The target is an XRE-family helix-turn-helix domain from a DNA-binding transcriptional regulator of Allisonella histaminiformans.

Target sequence: MNAKELIGEMVNERMAKGWTQYRLAKKSGISREAIAKIERGNRTPNLTTFIVLMGAMGIEIELKKESEKK

The binder is a nanobody, numbered sequentially along its chain rather than by an antibody scheme.

Starting nanobody: QVQLQESGGGLVQAGGSLRLSCAASGRTFSFLTIGWFRQAPGKEREFVATVSPLDGSTVYADFVKGRFTLSRDNAKNMVYLQMNSLKPEDTAVYYCGAVFSLRVQPEADEYDYWGQGTQVTVSS

Backbone model:
């Protein structure tokens, strides 16, 4: 999964919750303008911004490890 | 999942000092805004201090007046509130709260996670 696909998943979650960009901005403390640029692909969020946006929607991000070779 | 536990409260004479600790569970501690609030009997929970996840900047309530210092240790998942020059008016249950927000000073109702609280009693 690449950065574009991760941002797409973030947009999908916001829309599934019925949240506007304004509501996500209010909850996360990230400006609506920045959220709009991120969602359009005009701005790449840093990791902190992405985690805070997802966490504001109640979404935890976890790393999955591939199985070890034997 | 974020869980918080306060410690370090107790009884102290006016002019004394206490150090409160907030221990957080989970791997996302570094990305949380952490705040301290206090609540005296019959009063609403009031803001004391916050520390930002980004640059570690701190905001203090006006009544603090340089008496309290907030710091965070992301390696230990700890936030510390050093309280000096304590006054009887500082008597309250102190709560730490956490939220995923970059807002400089989130309102109390914006915090999603809370500890159980620790009692601070300042005698004259």

The site on the target combines a helical stretch from Ala25 to Ser28, which carries Lys26 and Lys27, the loop residues Gly29 and Ile30, a largely nonpolar helical patch of Thr48, Ile51, Val52, Gly55 and Ala56, and Glu60 in another loop. None of these nanobodies has been made or assayed, so every structure and binding effect is computed. Each mutant is compared with the parent sequence, the best design up to that point.

Q: What do Leu102→Ser and Asp112→Glu do in the nanobody's CDR3?

A: They are predicted to impair binding. In the parent sequence, Leu102 lies against target Ile30 and Val52 and forms a backbone-to-backbone hydrogen bond with target Ser28, while Asp112 makes a salt bridge with target Lys27. The mutant cannot be placed reliably. Serine gives up nonpolar bulk and glutamate lengthens the acid, and either could matter.

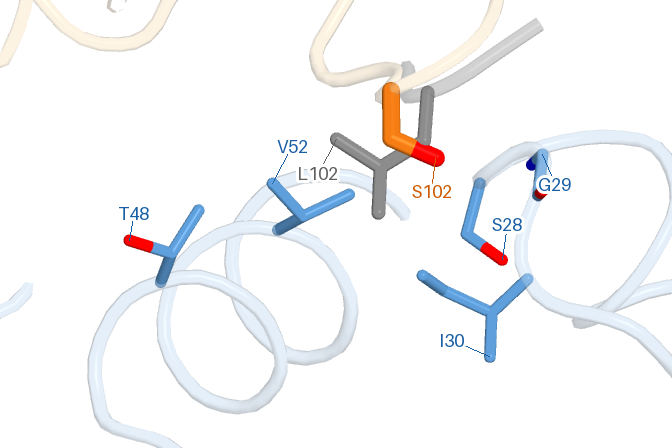
Leu102→Ser near target Ser28, Ile30 and Val52, with the old side chain in gray, the new one in orange and target residues in blue. These views use one predicted model apiece and draw its polar contacts as dashes; some don't hold up in repeat predictions, and the text doesn't count them.

Q: How does the nanobody fare with Leu54→Asn in CDR2 and Phe100→Leu in CDR3?

A: Predicted affinity decreases. Leu54 rests on target Thr48, and Phe100 covers target Val52 and Gly55. One becomes polar and the other smaller, which may weaken coverage of the nonpolar patch, though the mutant's position is too uncertain to check.

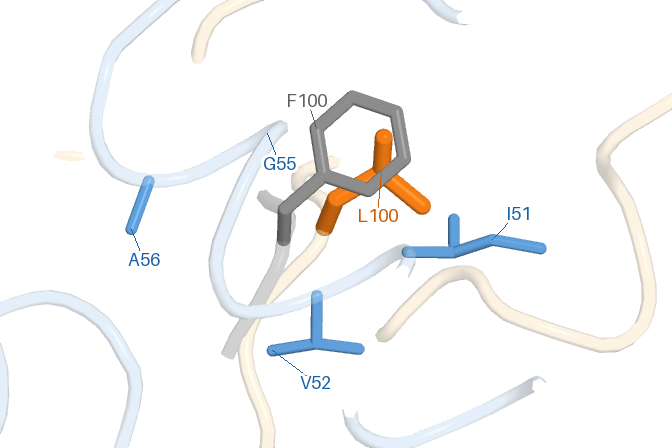
Phe100→Leu beside target Ile51, Val52, Gly55 and Ala56.

Q: What if Phe100→Leu comes with Phe31→Trp in CDR1?

A: Computed binding goes down, and no clear binding mode emerges. Phe31 sits against target Thr48 and Ile51, where tryptophan might be too bulky. Leu100 is common to this mutant and the last, but is not tested alone.

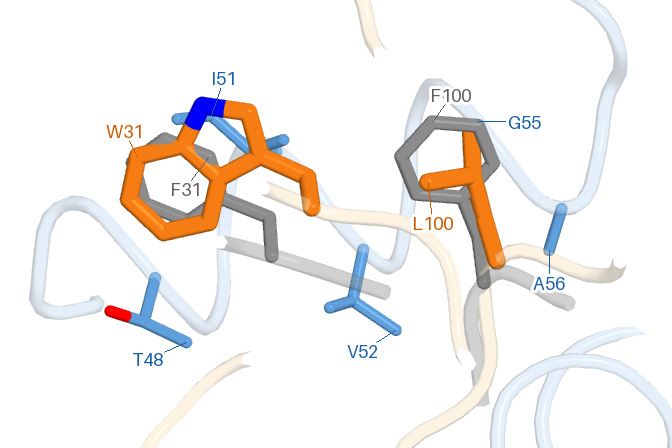
Phe31→Trp and Phe100→Leu along target Thr48, Ile51, Val52 and Gly55.

Q: And Phe100→Ile with Ala108→Glu, both in CDR3?

A: This mutant is predicted to bind more tightly and becomes the parent sequence. Ile100 covers target Val52 and Gly55 as phenylalanine did, and position 108 has no lasting contact before or after. Elsewhere, nanobody Phe31 reaches target Val52 and Ser101 meets target Ser28, while Leu54 leaves target Thr48 and Arg103 approaches the like charge of target Lys26. A small resettling may account for the gain, since the mutated residues' own contacts do not.

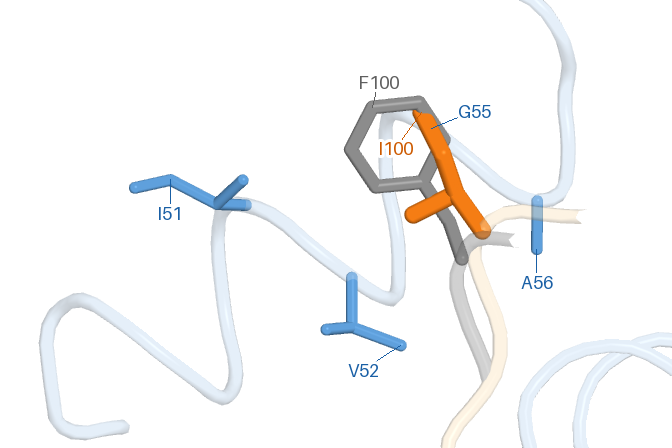
Phe100→Ile next to target Ile51, Val52, Gly55 and Ala56.

Q: What follows from Leu102→Val and Asp112→Asn?

A: Predicted affinity decreases sharply, leaving no dependable model of the complex. Leu102 now touches target Gly29 as well as Ile30 and Val52, and the shorter valine may not span them. Asparagine lacks the charge that pairs Asp112 with target Lys27.

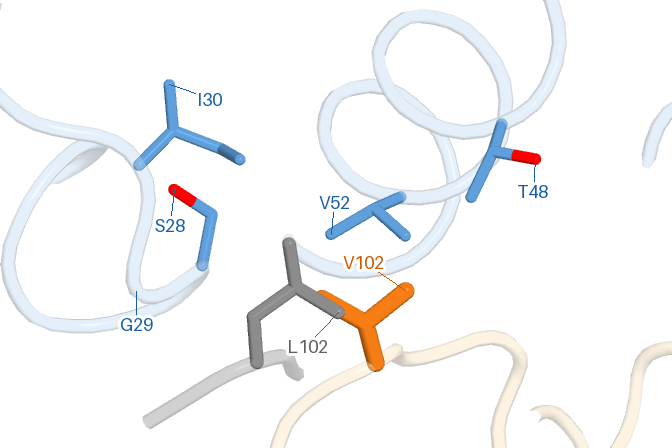
Leu102→Val near target Ser28, Gly29, Ile30 and Val52.

Q: What happens with Phe31→His and, in CDR3, Arg103→His?

A: The mutant scores far below the parent sequence, and its placement is uncertain. Phe31 covers target Thr48, Ile51 and Val52, a surface that probably suits a nonpolar ring better than histidine. Arg103, despite the like charge, leans on target Lys26 and hydrogen-bonds to its backbone, which a shorter side chain may not manage.

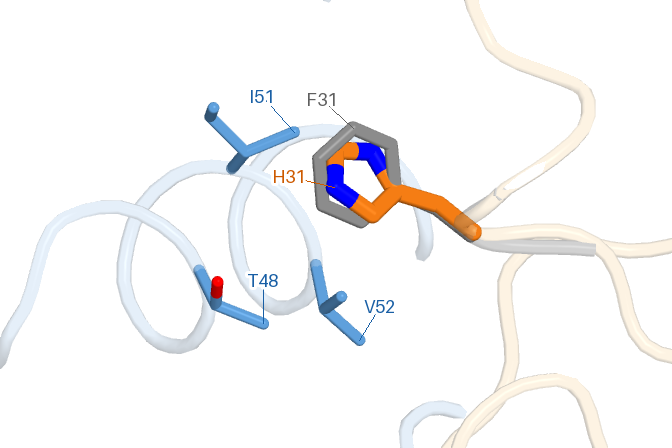
Phe31→His, laid onto the earlier design's pose, with target Thr48, Ile51 and Val52.

Q: What is the effect of Glu110→His and Asp112→Thr in CDR3?

A: Computed binding goes down steeply, with no trustworthy orientation on the target. Glu110 only grazes target Lys26 and Lys27, whereas Asp112 forms the salt bridge to Lys27. Removing both acids plausibly costs the attraction to this positive patch.

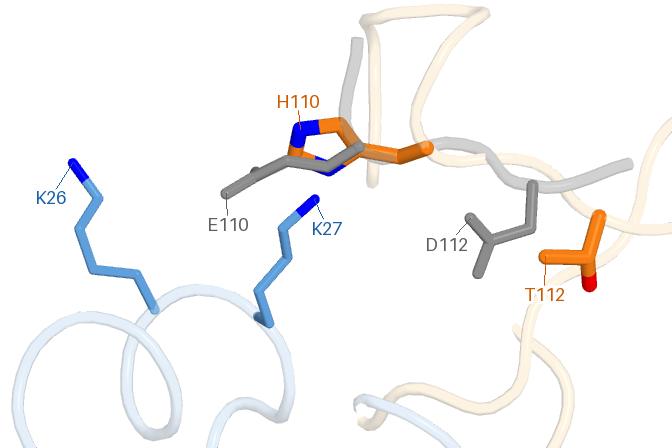
Glu110→His and Asp112→Thr beside target Lys26 and Lys27.

Q: How about Ile100→Tyr with Pro106→Thr in CDR3?

A: Predicted affinity increases greatly, and both mutations enter the parent sequence. Tyr100 gives up isoleucine's contact with target Val52 but stays over Gly55, and it both touches and hydrogen-bonds to target Glu60. Tyrosine suits such a spot, with a flat ring for the surface glycine leaves open and a hydroxyl for the acid.

Position 106 makes no stable contact either way, though replacing proline may let the loop adjust. Nanobody Val99 now meets target Lys27, Gln105 bonds to the backbone of target Lys26, and Arg103 touches target Gly29 and escapes its charge conflict with Lys26, while Leu102 lets go of Gly29. The credit cannot be divided between the mutations.

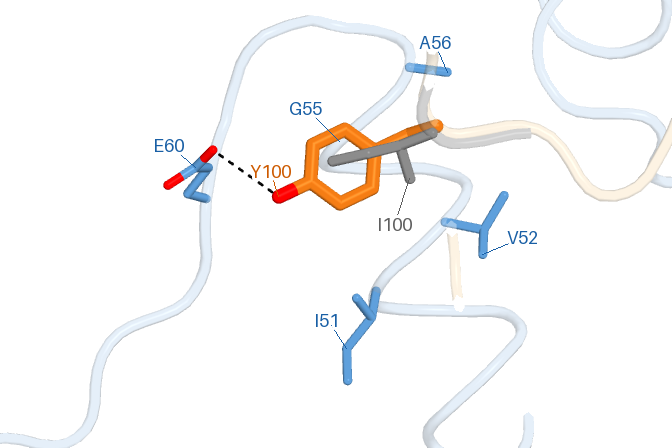
Ile100→Tyr with target Val52, Gly55 and Glu60.

Q: What comes of Arg103→Lys and Asp112→Glu?

A: The mutant is predicted to bind much more weakly, although both charges are preserved. Glu112 keeps the salt bridge to target Lys27. Lys103 still touches target Gly29 but loses arginine's side-on contact and backbone hydrogen bond with target Lys26. That suggests charge alone is not enough at 103, though the longer acid may also contribute.

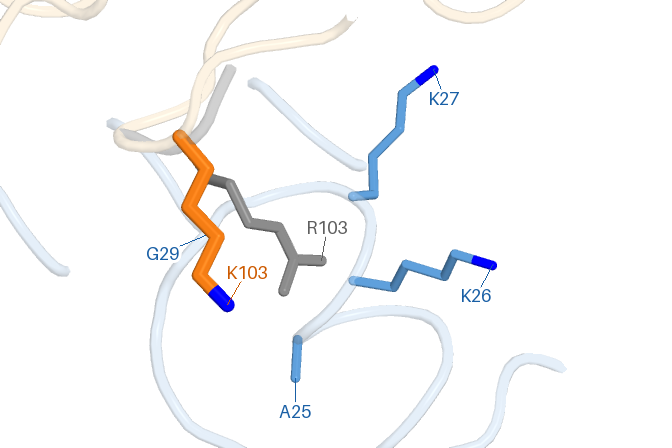
Arg103→Lys near target Lys26, Lys27 and Gly29.

Q: Where do Tyr100→Phe and Glu110→Lys leave the design?

A: They are predicted to impair binding. Phe100 remains over target Gly55 but, lacking the hydroxyl, no longer engages Glu60. In this parent sequence, Glu110 forms salt bridges with target Arg23 and Lys26 and a backbone hydrogen bond with Lys27, whereas Lys110 merely brushes Lys27. Nanobody Arg103 also stops leaning on target Lys26. Both mutations remove favorable polar pairings, so both may share the cost.

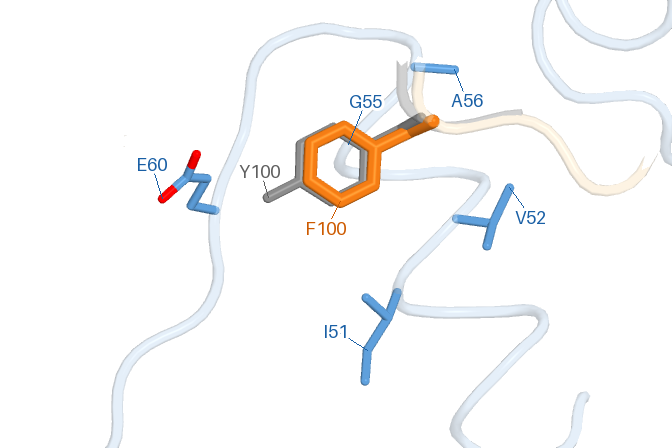
Tyr100→Phe beside target Val52, Gly55 and Glu60.

Q: What about Tyr100→Glu together with Arg103→Glu?

A: Predicted affinity decreases heavily, and the complex is poorly defined. Glu100 would put a negative charge near target Glu60, in place of a hydrogen-bonding ring. Glu103 might seem a match for target Lys26, but arginine bonds to that residue's backbone, and glutamate's side chain cannot donate such a bond.

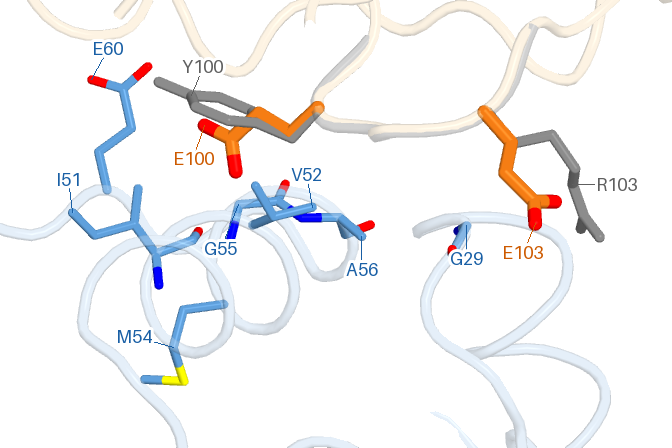
Tyr100→Glu and Arg103→Glu, laid onto the earlier design's pose, with target Gly29, Gly55 and Glu60.

Q: How do Leu102→His and Arg103→Gln compare with the parent sequence?

A: The mutant scores below it. His102 keeps the backbone bond to target Ser28 and the contacts with Ile30 and Val52, adding Gly29. Gln103 still touches target Gly29 and bonds to the backbone of Lys26, but no longer lies against that residue. So much survives that the contacts explain little, though a polar ring may suit this nonpolar spot less well than leucine.

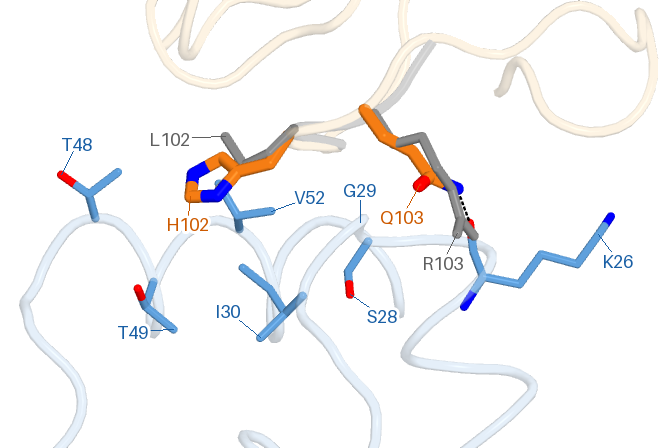
Leu102→His and Arg103→Gln among target Lys26, Ser28, Gly29, Ile30 and Val52.

Q: What do Ser101→His and Leu102→Phe bring to CDR3?

A: Computed binding goes down a long way, and no convincing arrangement is found. Ser101 tucks against target Ser28 and hydrogen-bonds to the backbone of target Lys27 and Ser28, with Leu102 alongside on target Ile30 and Val52. Adjacent rings may be too large for such a close approach.

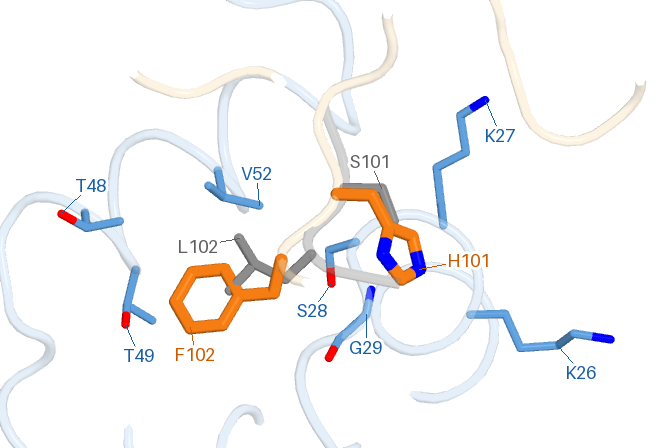
Ser101→His and Leu102→Phe near target Lys27, Ser28, Gly29 and Val52.

Q: What results from Val99→Glu and Asp109→Tyr in CDR3?

A: The mutant is predicted to bind far more weakly and has no well-defined position. Val99 rests against target Lys27, which Asp109 only skims. An acid near lysine sounds attractive, but it might disturb the base of the loop, and Tyr109 removes another acid nearby. The cause is unresolved.

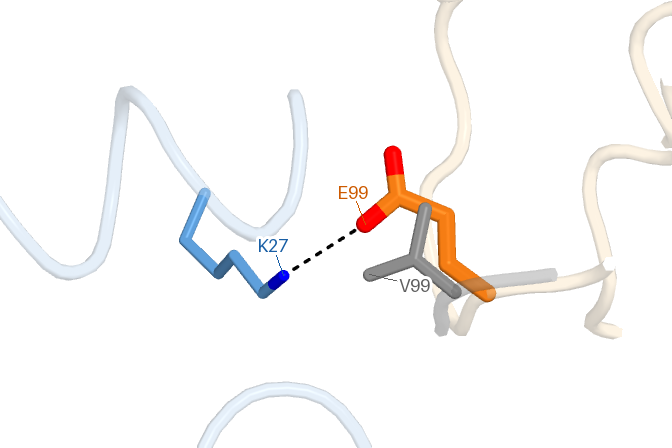
Val99→Glu next to target Lys27.

Q: What happens with Ser52→Ala in CDR2 and Val104→Pro in CDR3?

A: The pair is predicted to improve binding and is carried into the parent sequence. Neither position touches the target consistently, before or after. Elsewhere, nanobody Tyr113 gains a hydrogen bond to target Glu60, and Arg103 no longer leans on target Lys26. Any benefit is presumably indirect, perhaps from proline stiffening the loop, but neither mutation is tested alone.

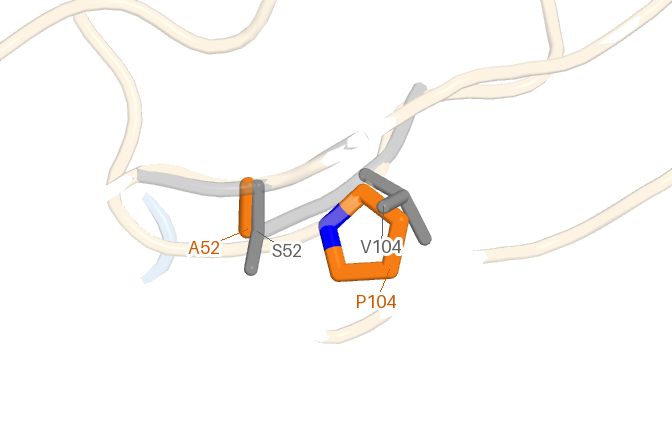
Ser52→Ala and Val104→Pro, with no target residue close enough to be drawn.

Q: How does Tyr100→Leu fare alongside Leu102→Val?

A: Predicted affinity decreases markedly, and the nanobody cannot be positioned with any certainty. Leucine cannot reproduce the hydrogen bond from Tyr100 to target Glu60, and valine has less reach toward target Ile30 and Val52. Both mutations have appeared in earlier weaker-scoring mutants, always with another change.

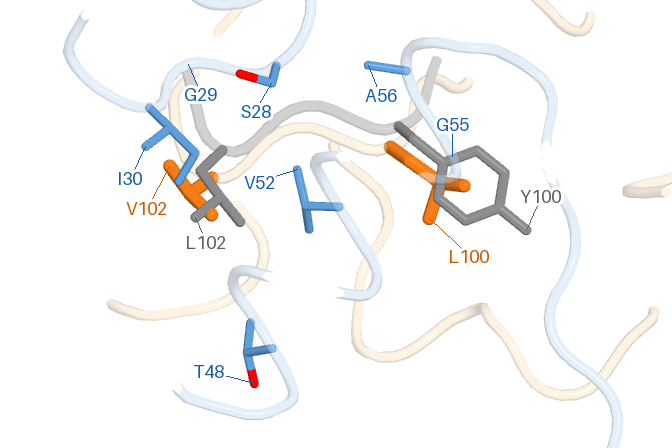
Tyr100→Leu and Leu102→Val near target Ile30, Val52 and Gly55.

Q: What is the outcome of Gln105→Ile and Glu107→Asp in CDR3?

A: Computed binding is about unchanged, so the parent sequence stays. Gln105 hydrogen-bonds to the backbone of target Lys26 and Lys27, while Ile105 just grazes Lys27. Position 107 has no persistent contact in either form. The lost bonds may be worth little, or may be offset as nanobody Arg103 settles back against target Lys26.

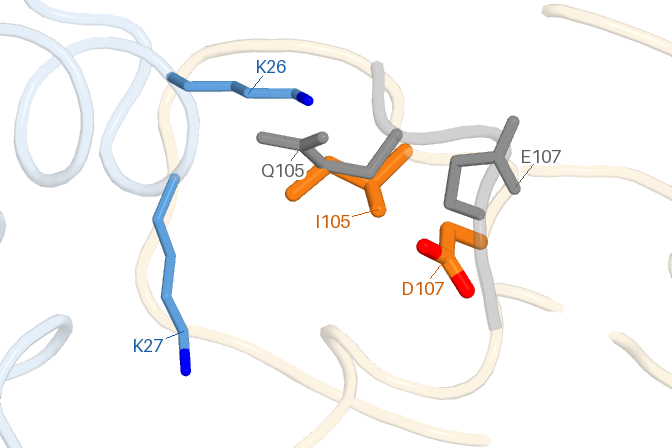
Gln105→Ile and Glu107→Asp with target Lys26 and Lys27.

Q: And Ser101→Glu with Asp112→Tyr?

A: This mutant scores far below the parent sequence, without a credible docked structure. Ser101 fits against target Ser28 and bonds to the backbone of Lys27, where glutamate may be too large. Tyr112 cannot form the salt bridge with target Lys27, and the new acid at 101 does not appear to make up for it.

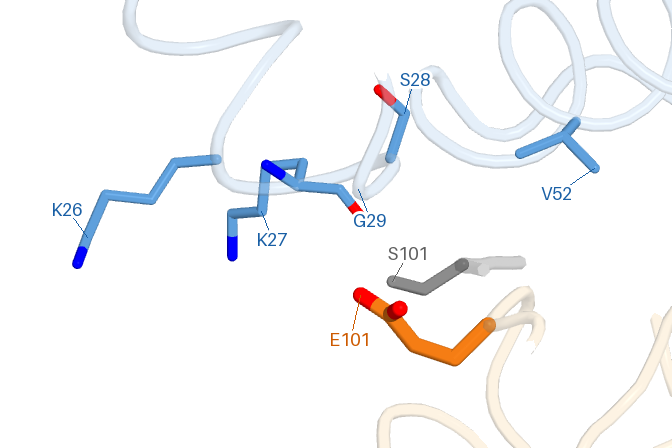
Ser101→Glu near target Lys27, Ser28 and Gly29.

Q: What do Ser101→Tyr and Tyr113→Ala do in CDR3?

A: They are predicted to impair binding severely. Tyr101 spreads over target Lys27, Ser28 and Gly29 but loses serine's hydrogen bond to the Lys27 backbone, and Ala113 loses the bond to target Glu60. Nanobody Leu54 regains target Thr48, but Phe31 leaves target Val52, Val99 leaves target Lys27, and Gln105 loses its bond to target Lys26. The wider contact at 101 may come at the price of shifting the rest of the interface.

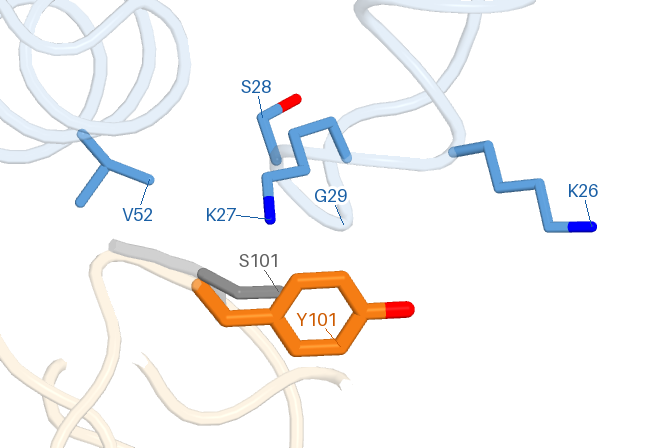
Ser101→Tyr among target Lys27, Ser28 and Gly29.

The best design overall is the parent sequence formed when Ser52→Ala and Val104→Pro are added. It differs from the start by those mutations plus Phe100→Tyr, Pro106→Thr and Ala108→Glu. It is predicted to bind far more tightly than the starting nanobody, and its interface is modelled with confidence.

Final nanobody: QVQLQESGGGLVQAGGSLRLSCAASGRTFSFLTIGWFRQAPGKEREFVATVAPLDGSTVYADFVKGRFTLSRDNAKNMVYLQMNSLKPEDTAVYYCGAVYSLRPQTEEDEYDYWGQGTQVTVSS

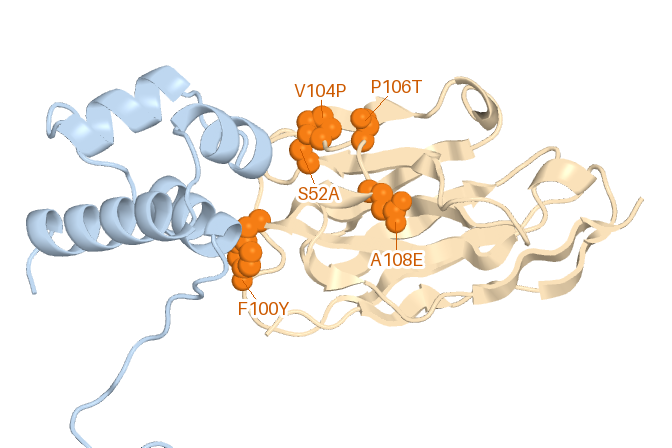
The whole final complex, with the target in pale blue, the nanobody in pale orange and side chains that differ from the start as orange spheres.

Because the mutations come in pairs, the preferences at single positions are inferences. On the nonpolar patch, the predictions favor nanobody Phe31 against target Thr48, Ile51 and Val52, and Leu102 against target Ile30 and Val52, with its backbone bonded to target Ser28. At target Gly55 and Glu60 they favor a ring with a hydroxyl at nanobody position 100, while Tyr113 and the backbone of framework Gln1 also bond to Glu60.

Around the target's lysines, the predictions favor a small hydrogen-bonding serine at 101, valine at 99, arginine at 103 beside target Gly29, and acids at 110 and 112, especially Asp112 paired with target Lys27. Gln105 looks more replaceable, and positions outside the interface are worth exploring for indirect gains. They argue against bulky residues at 101, smaller or polar ones at 102, an acid facing target Glu60, and stripping negative charge from the part of CDR3 that faces target Lys26 and Lys27.